Side-chain changes in an antibody Fv modelled against a DUF2508 family protein

Target, a DUF2508 family protein from Syntrophomonadaceae (possibly one domain of it): MRIQKRIPRPAKNAMRARLEQVLQQYQQIDRLISQFQQETEPDEYRHFWEEVQRRNSELIQHISRYMVIACNR

Starting Fv, heavy chain (HC) and light chain (LC): VH: QVQLVQSGAEVKKPGSSVKVSCKASGGTLTLYVVSWVRQAPGQGLEWMGGILVIISMPNYAQKFQGRVTITADESTSTAYMELSSLRSEDTAVYYCARGSLVGNPHALDVWGKGTTVTVSS VL: QSVLTQPPSVSAAPGQKVTISCSGSSSNIDIYDVSWYQQLPGTAPKLLIYDDDERPSGIPDRFSGSKSGTSATLGITGLQTGDEADYYCGTGDESLDLQVVFGGGTKLTVL

Modelled complex:
Amino acid sequence: MRIQKRIPRPAKNAMRARLEQVLQQYQQIDRLISQFQQETEPDEYRHFWEEVQRRNSELIQHISRYMVIACNR
Amino acid sequence: QVQLVQSGAEVKKPGSSVKVSCKASGGTLTLYVVSWVRQAPGQGLEWMGGILVIISMPNYAQKFQGRVTITADESTSTAYMELSSLRSEDTAVYYCARGSLVGNPHALDVWGKGTTVTVSS
Amino acid sequence: QSVLTQPPSVSAAPGQKVTISCSGSSSNIDIYDVSWYQQLPGTAPKLLIYDDDERPSGIPDRFSGSKSGTSATLGITGLQTGDEADYYCGTGDESLDLQVVFGGGTKLTVL
Repeated sequence: MRIQKRIPRPAKNAMRARLEQVLQQYQQIDRLISQFQQETEPDEYRHFWEEVQRRNSELIQHISRYMVIACNR
Repeated sequence: QVQLVQSGAEVKKPGSSVKVSCKASGGTLTLYVVSWVRQAPGQGLEWMGGILVIISMPNYAQKFQGRVTITADESTSTAYMELSSLRSEDTAVYYCARGSLVGNPHALDVWGKGTTVTVSS
Repeated sequence: QSVLTQPPSVSAAPGQKVTISCSGSSSNIDIYDVSWYQQLPGTAPKLLIYDDDERPSGIPDRFSGSKSGTSATLGITGLQTGDEADYYCGTGDESLDLQVVFGGGTKLTVL
């Protein structure tokens, strides 16, 4: 059974605008983490930054896919 | 103000591949889905596939699955479409077009001028 | 065969009104916003209507869109010879993320 609910256009537009703001912040965070990985020497600390980047990338993916899948109905 | 600039026309032999580029001028593609749409002579518009640029996630029409590859280079604001195992029925104009992720990605608000690909023996 | 159904051609005299229909299904037009594209001879398509009934900047208000159920309609009033073009409807489809499905196109002749 598929989801058939249409969302009112003002609500869709508001949600897209909020998600865009959040998405842009996660993109800035991604760039900062990439910088810190290059600057961090001990492997233990570098692995931490790699873990943070993976989680941040998962959020970017989740938000981007949600905007495409859910915010256009 | 944003323009999608496509690579030039190509003449190809059956069995070969073609790769068409699509570069955004005056903006980026990060918050866009880039779609590739072709139009054979005298025919309508046919969606081939698209890519959500920010995460490099493509999807392809079933008809082209296995023959088409769509990629994007966010740093150069360029998307690419490669079509392999060309046949004469692949002769068409190939368009790139974008849809805003934050607007409506199914609404293709800017189109490239098209790249003519001719497949002949 | 196009996913969305449009009449192959329509015609009307200058100054008159024409409508172009676009028929889809519960997997597309019923749940996704419809766009319309104008393709002048020898040119790329151009977005004419989005979100069922919105006009991009620069599109005159004699172009209008509407939707009811699984059908959409493009209206053009005050026809001009420069309106001769192919017109396509397009929308999303639940069968595949990112997918745009198109109508087969309608050739408008102004005579």

Numbering is sequential along each chain, and residues without an HC or LC label belong to the target. The site combined an exposed, largely hydrophobic helical surface (L23, I60, M67, V68, I69) with a basic stretch (R6, R9, K12, R16) and the terminal loop residues N72 and R73. All structures and binding effects described here were predicted by computation, and none was measured. Each variant was compared with the baseline, the best design up to that point.

1. The HC I55L variant was predicted to bind more weakly than the baseline. In CDR-H2, the isoleucine had rested against I60, Q61 and R65. The variant could not be placed reliably on the target, so any preference for isoleucine's branching over leucine's remained conjecture.

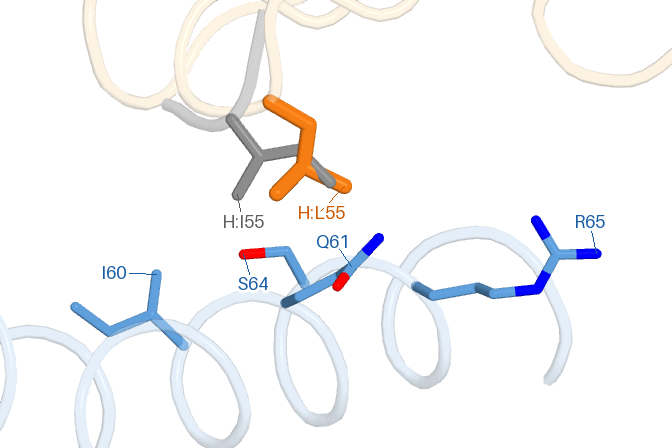
HC I55L beside I60, Q61, S64 and R65, with the old side chain gray, the new one orange and target residues blue. In every panel, a dashed line is a polar contact in that particular model; the discussion ignores those that don't recur across predictions.

2. Introduced into CDR-L1, LC D33L left predicted affinity about the same. The aspartate's salt bridges to R9 and K12 gave way to side-chain contact and a backbone hydrogen bond with N72. LC D52 also lost its bridge to R9, but new contacts elsewhere, including a hydrogen bond from LC Y32 to R73, may have compensated.

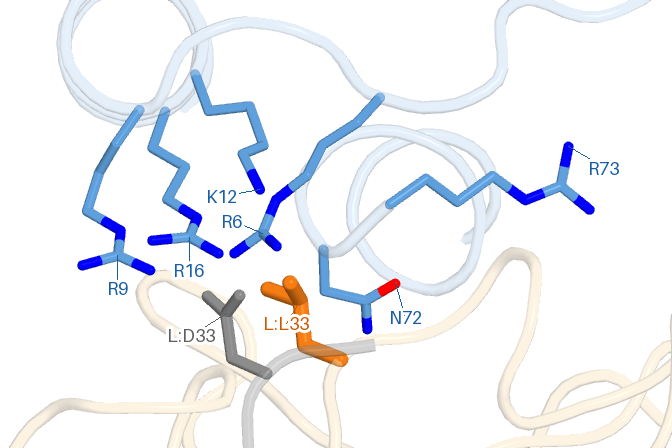
LC D33L with R9, K12 and N72.

3. The computed affinity conferred by HC P105I far exceeded that of the baseline. Proline in CDR-H3 had touched only N72, whereas isoleucine lay against both V68 and N72 and formed a backbone hydrogen bond to the latter. Wider hydrophobic coverage and a backbone freed from the proline ring plausibly both helped. The mutation was carried forward.

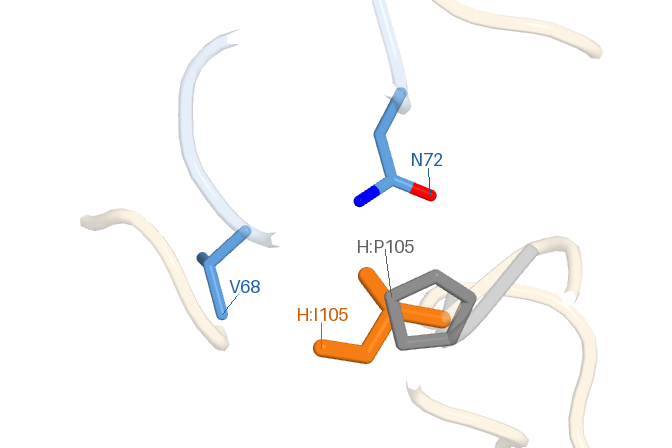
HC P105I with V68 and N72.

4. As a variant of the new baseline, HC L101Y was predicted to be a far weaker binder. This CDR-H3 leucine had sat against M67, and tyrosine kept that contact while reaching L23. The contacts did not explain the loss, although a rigid ring with a polar tip might fit this surface poorly.

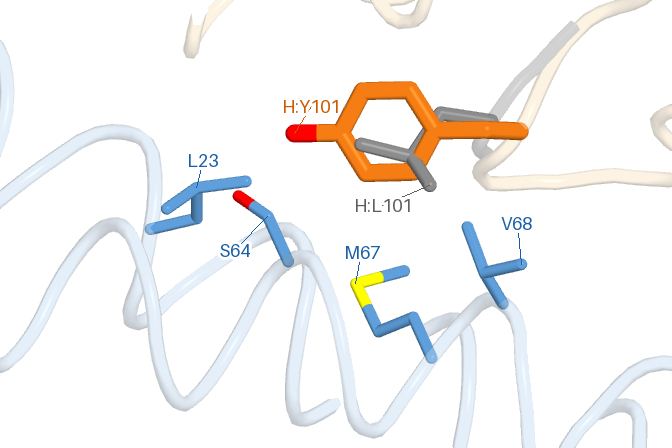
HC L101Y with L23 and M67.

5. Carrying LC D33Q, the binder was expected to attach less firmly. The salt bridges to R9 and K12 were reduced to a hydrogen bond with K12, even as other LC carboxylates paired with R6 and R9. Glutamine perhaps gave up the charge without the compensating contact at N72 that leucine had found.

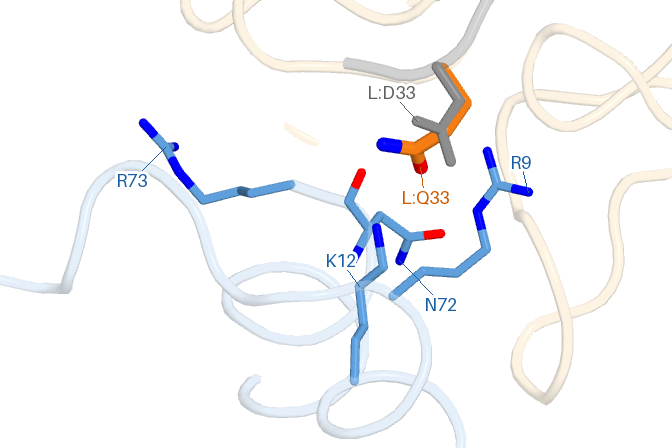
LC D33Q with R9, K12 and N72.

6. With HC I54F, predicted binding weakened. Both isoleucine and phenylalanine at this CDR-H2 position lay against L23, Q27 and I60. Because the partners were unchanged, the cause was unclear, but the ring brought extra bulk without reaching anything new.

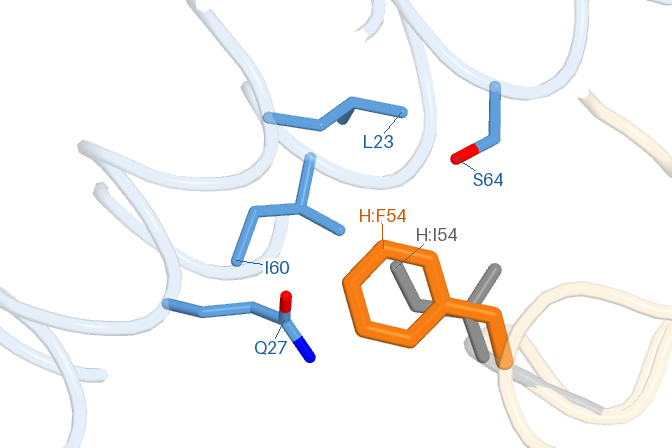
HC I54F with L23, Q27 and I60.

7. The HC L101T variant was predicted to bind more weakly than the baseline. Threonine only grazed R16 and M67, and neighbouring HC V102 also lost its hold on M67. Together with the tyrosine result, this suggested that M67 was best covered by a medium-sized aliphatic side chain.

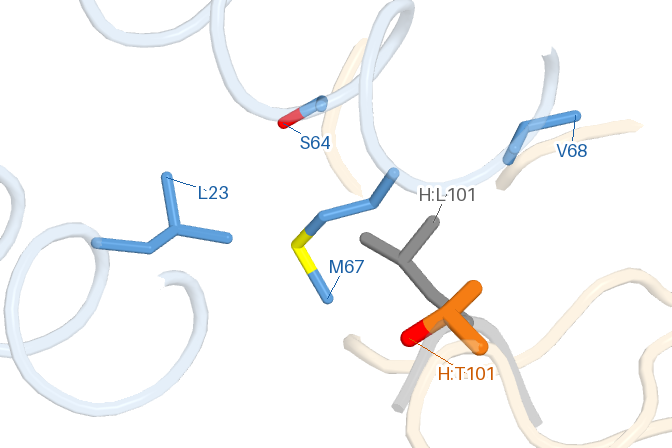
HC L101T with L23, M67 and V68.

8. Introduced into CDR-H3, HC V102A improved the computed affinity. Valine had contacted E20 and M67; alanine kept E20, released M67 and gained a backbone hydrogen bond to R16. HC L31 also met Q24, and HC L52 regained contact with V68. The smaller side chain may have let the loop settle more favourably, and it joined the baseline.

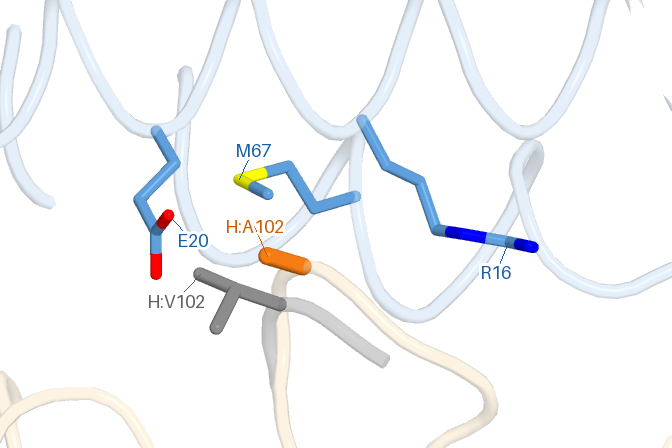
HC V102A with R16, E20 and M67.

9. The predicted affinity conferred by LC D97P exceeded that of the baseline. This CDR-L3 aspartate had paired with R65 in the starting design, but by now it touched only V68. Proline covered both V68 and I69, probably a better match for these hydrophobic residues than an unpaired carboxylate. It too was retained.

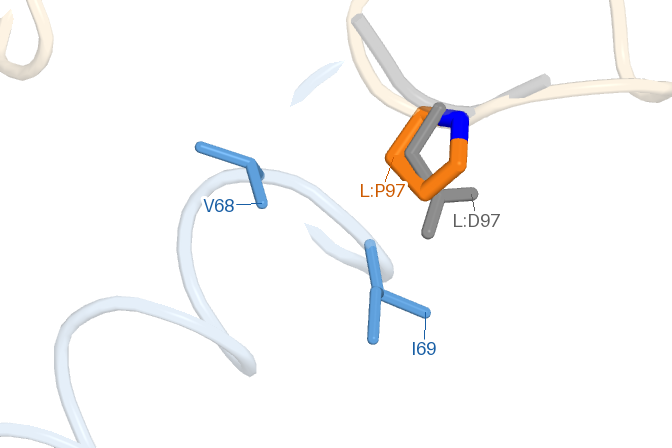
LC D97P with V68 and I69.

10. HC I105V was modelled as a roughly equally effective binder. The shorter valine only brushed V68 and N72 and lacked the backbone hydrogen bond, while R6 exchanged LC D33 and LC D52 for LC D30 as its partner. The earlier gain may therefore have owed more to replacing proline with a branched aliphatic residue than to those particular contacts. Isoleucine stayed.

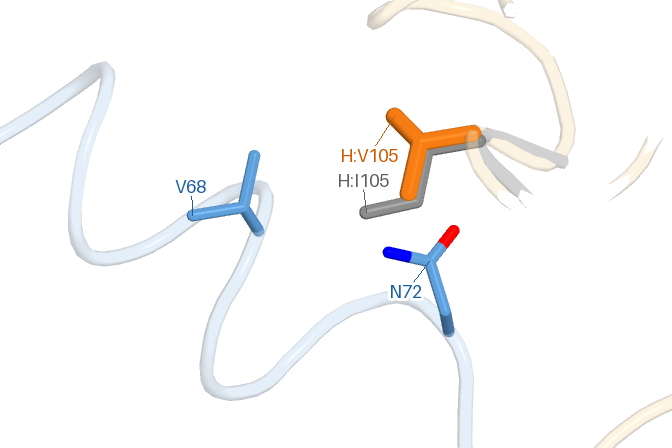
HC I105V with V68 and N72.

11. Carrying HC I54F, now on the updated baseline, the binder was expected to attach less firmly. Phenylalanine again met the same residues as isoleucine, L23, Q27 and I60. The repeated result hinted at a local preference for the aliphatic shape, independent of the CDR-H3 and CDR-L3 mutations made in between.

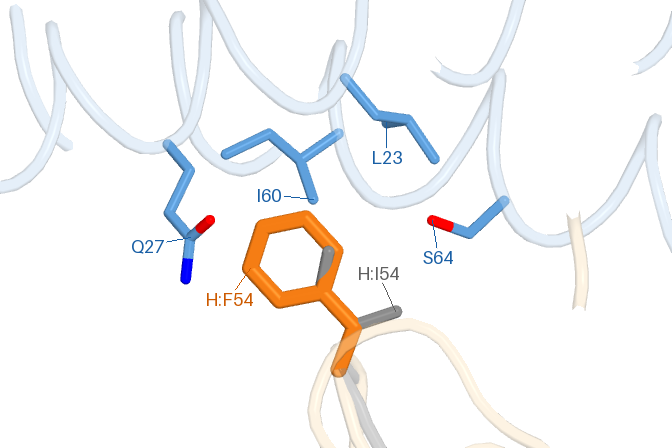
HC I54F with L23, Q27, I60 and S64.

12. With HC G103Q, predicted binding held steady. Glutamine preserved the glycine's backbone hydrogen bond to R16, an interaction that needs no side chain. The backbone bonds from HC A102 to R16 and from HC I105 to N72 disappeared without evident cost, and glycine was kept.

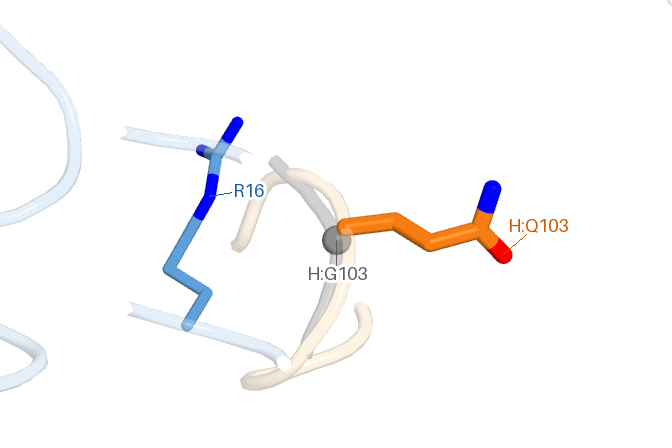
HC G103Q with R16.

13. The LC Y32E variant was predicted to bind more weakly than the baseline. The CDR-L1 tyrosine had lain against N72 and R73, whereas glutamate made only glancing contact with these and R6. HC L101 also came away from M67, and HC I105 from N72. Even among arginines, a negative charge apparently could not replace the ring's broad surface.

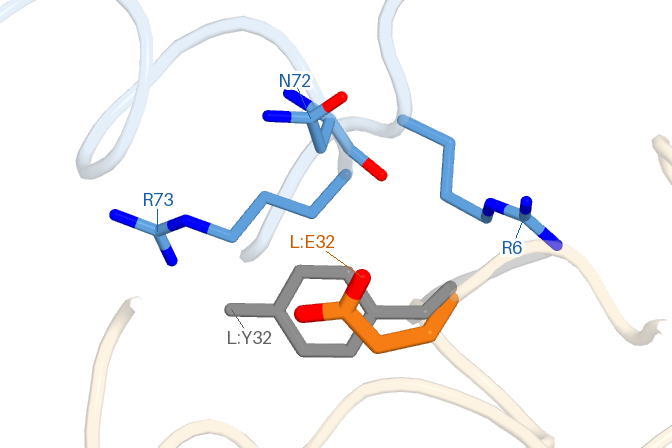
LC Y32E with R6, N72 and R73.

14. Introduced into CDR-L1, LC I31W gave essentially unchanged computed affinity. Isoleucine had contacted K5 and R73, with a backbone hydrogen bond to R6. Tryptophan spread across Q4, K5, R6 and R73 but lost that bond, and the salt bridges around R6 rearranged. Extra bulk seemed tolerated but unrewarded along these loops, and the mutation was not adopted.

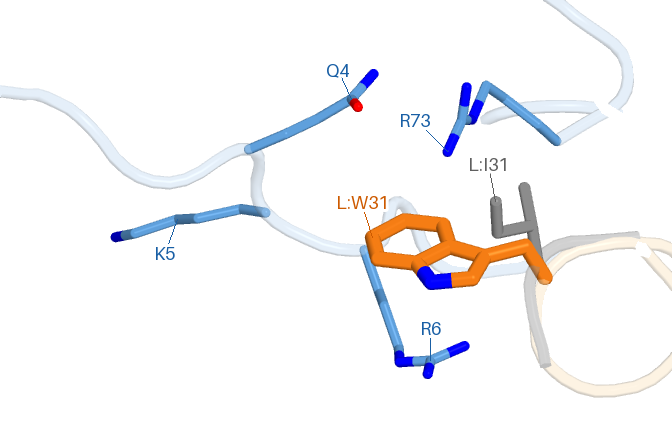
LC I31W with Q4, K5, R6 and R73.

15. The predicted affinity conferred by LC Y32F about equalled that of the baseline. Phenylalanine lay against N72 and R73 just as tyrosine had. Read alongside the glutamate variant, this implied that the ring mattered and the hydroxyl was dispensable. Tyrosine remained in place.

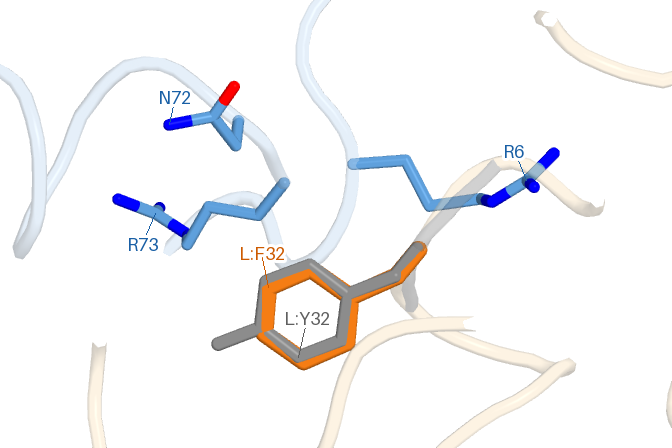
LC Y32F with N72 and R73.

16. LC I29L was modelled as a binder of similar strength to the baseline. The CDR-L1 isoleucine had scarcely reached R6; with leucine, both this position and LC Y32 formed backbone hydrogen bonds to it. These brought no clear benefit, possibly because R6 lay in a mobile loop, and the baseline stood.

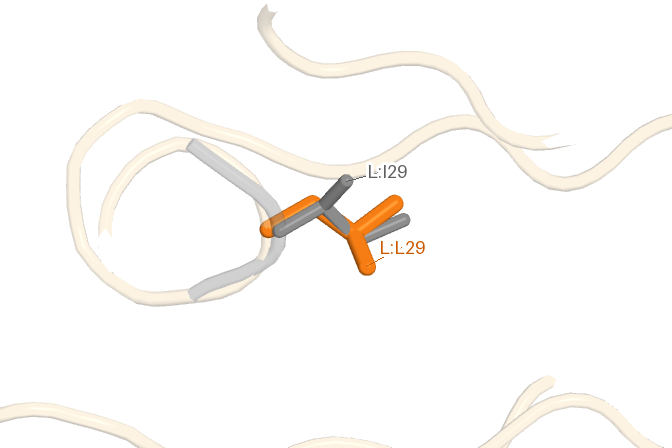
LC I29L, with no target residue close enough to be drawn.

17. Carrying HC I55T, the binder was expected to attach less firmly. Isoleucine had spanned I60, Q61, S64 and R65, while threonine retained only Q61, and contacts with R9, R16 and E20 were lost elsewhere. Threonine shares isoleucine's branching and leucine its hydrophobic bulk, so the position appeared to need both properties.

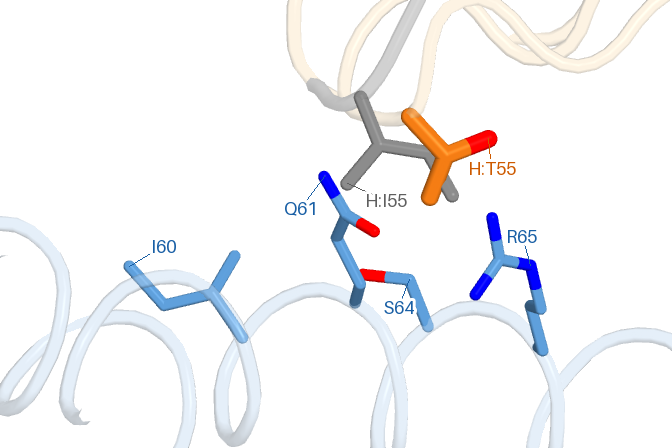
HC I55T with I60, Q61, S64 and R65.

18. With LC D51N, predicted binding was little changed. In CDR-L2, asparagine reproduced the aspartate's contact and backbone hydrogen bond with R9, although HC L31 slipped from L23. The charge was probably dispensable because this aspartate had formed no salt bridge, while its neighbours already paired with R9. The mutation was not retained.

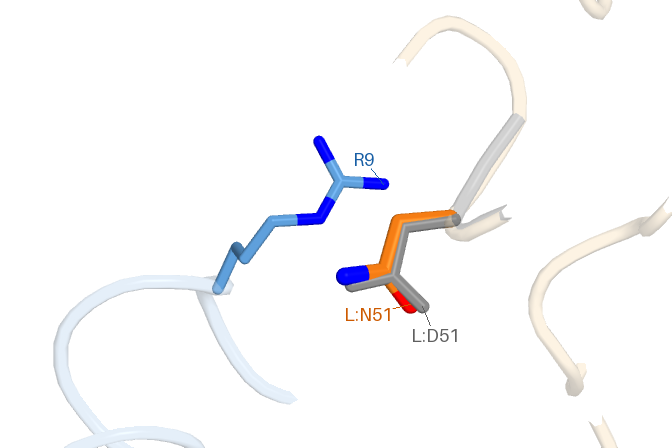
LC D51N with R9.

The best design overall carried HC P105I + HC V102A + LC D97P. It was predicted to bind far better than the starting Fv, with moderate confidence in the modelled interface.

Final Fv: VH: QVQLVQSGAEVKKPGSSVKVSCKASGGTLTLYVVSWVRQAPGQGLEWMGGILVIISMPNYAQKFQGRVTITADESTSTAYMELSSLRSEDTAVYYCARGSLAGNIHALDVWGKGTTVTVSS VL: QSVLTQPPSVSAAPGQKVTISCSGSSSNIDIYDVSWYQQLPGTAPKLLIYDDDERPSGIPDRFSGSKSGTSATLGITGLQTGDEADYYCGTGDESLPLQVVFGGGTKLTVL

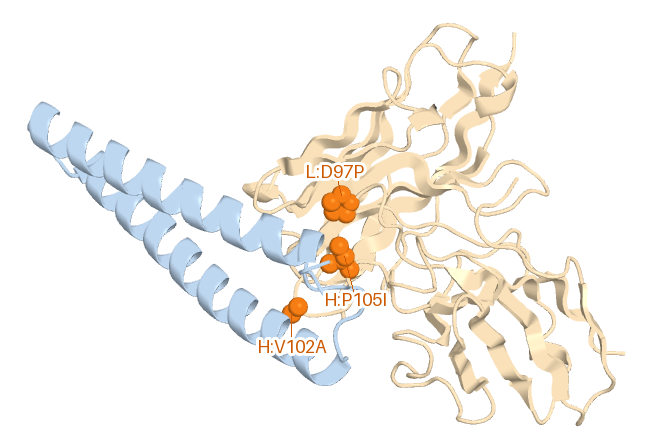
The final complex, with the target pale blue, the binder pale orange and the side chains changed by HC V102A, HC P105I and LC D97P as orange spheres.

For this target, the predictions favoured closely fitted aliphatic side chains along the helices: isoleucine at HC 54 against L23, Q27 and I60, isoleucine at HC 55 across I60 to R65, and leucine at HC 101 over M67. Around V68, they favoured isoleucine or valine at HC 105 and proline at LC 97, while HC 102 did better with a small alanine near R16 and E20. An aromatic ring at LC 32 suited N72 and R73. Aspartates at LC 30, 33, 52 and 53 complemented the basic stretch, although leucine was an even trade at LC 33, and LC 29, 31 and 51 and HC 103 tolerated the changes tried.

The predictions argued against aromatic rings at HC 54 and 101, threonine at HC 55 and 101, leucine at HC 55, proline at HC 105, glutamate at LC 32 and glutamine at LC 33. Additional contacts alone were an unreliable guide to computed affinity, which seemed to depend more on matching each side chain's size and shape to the surface beneath it.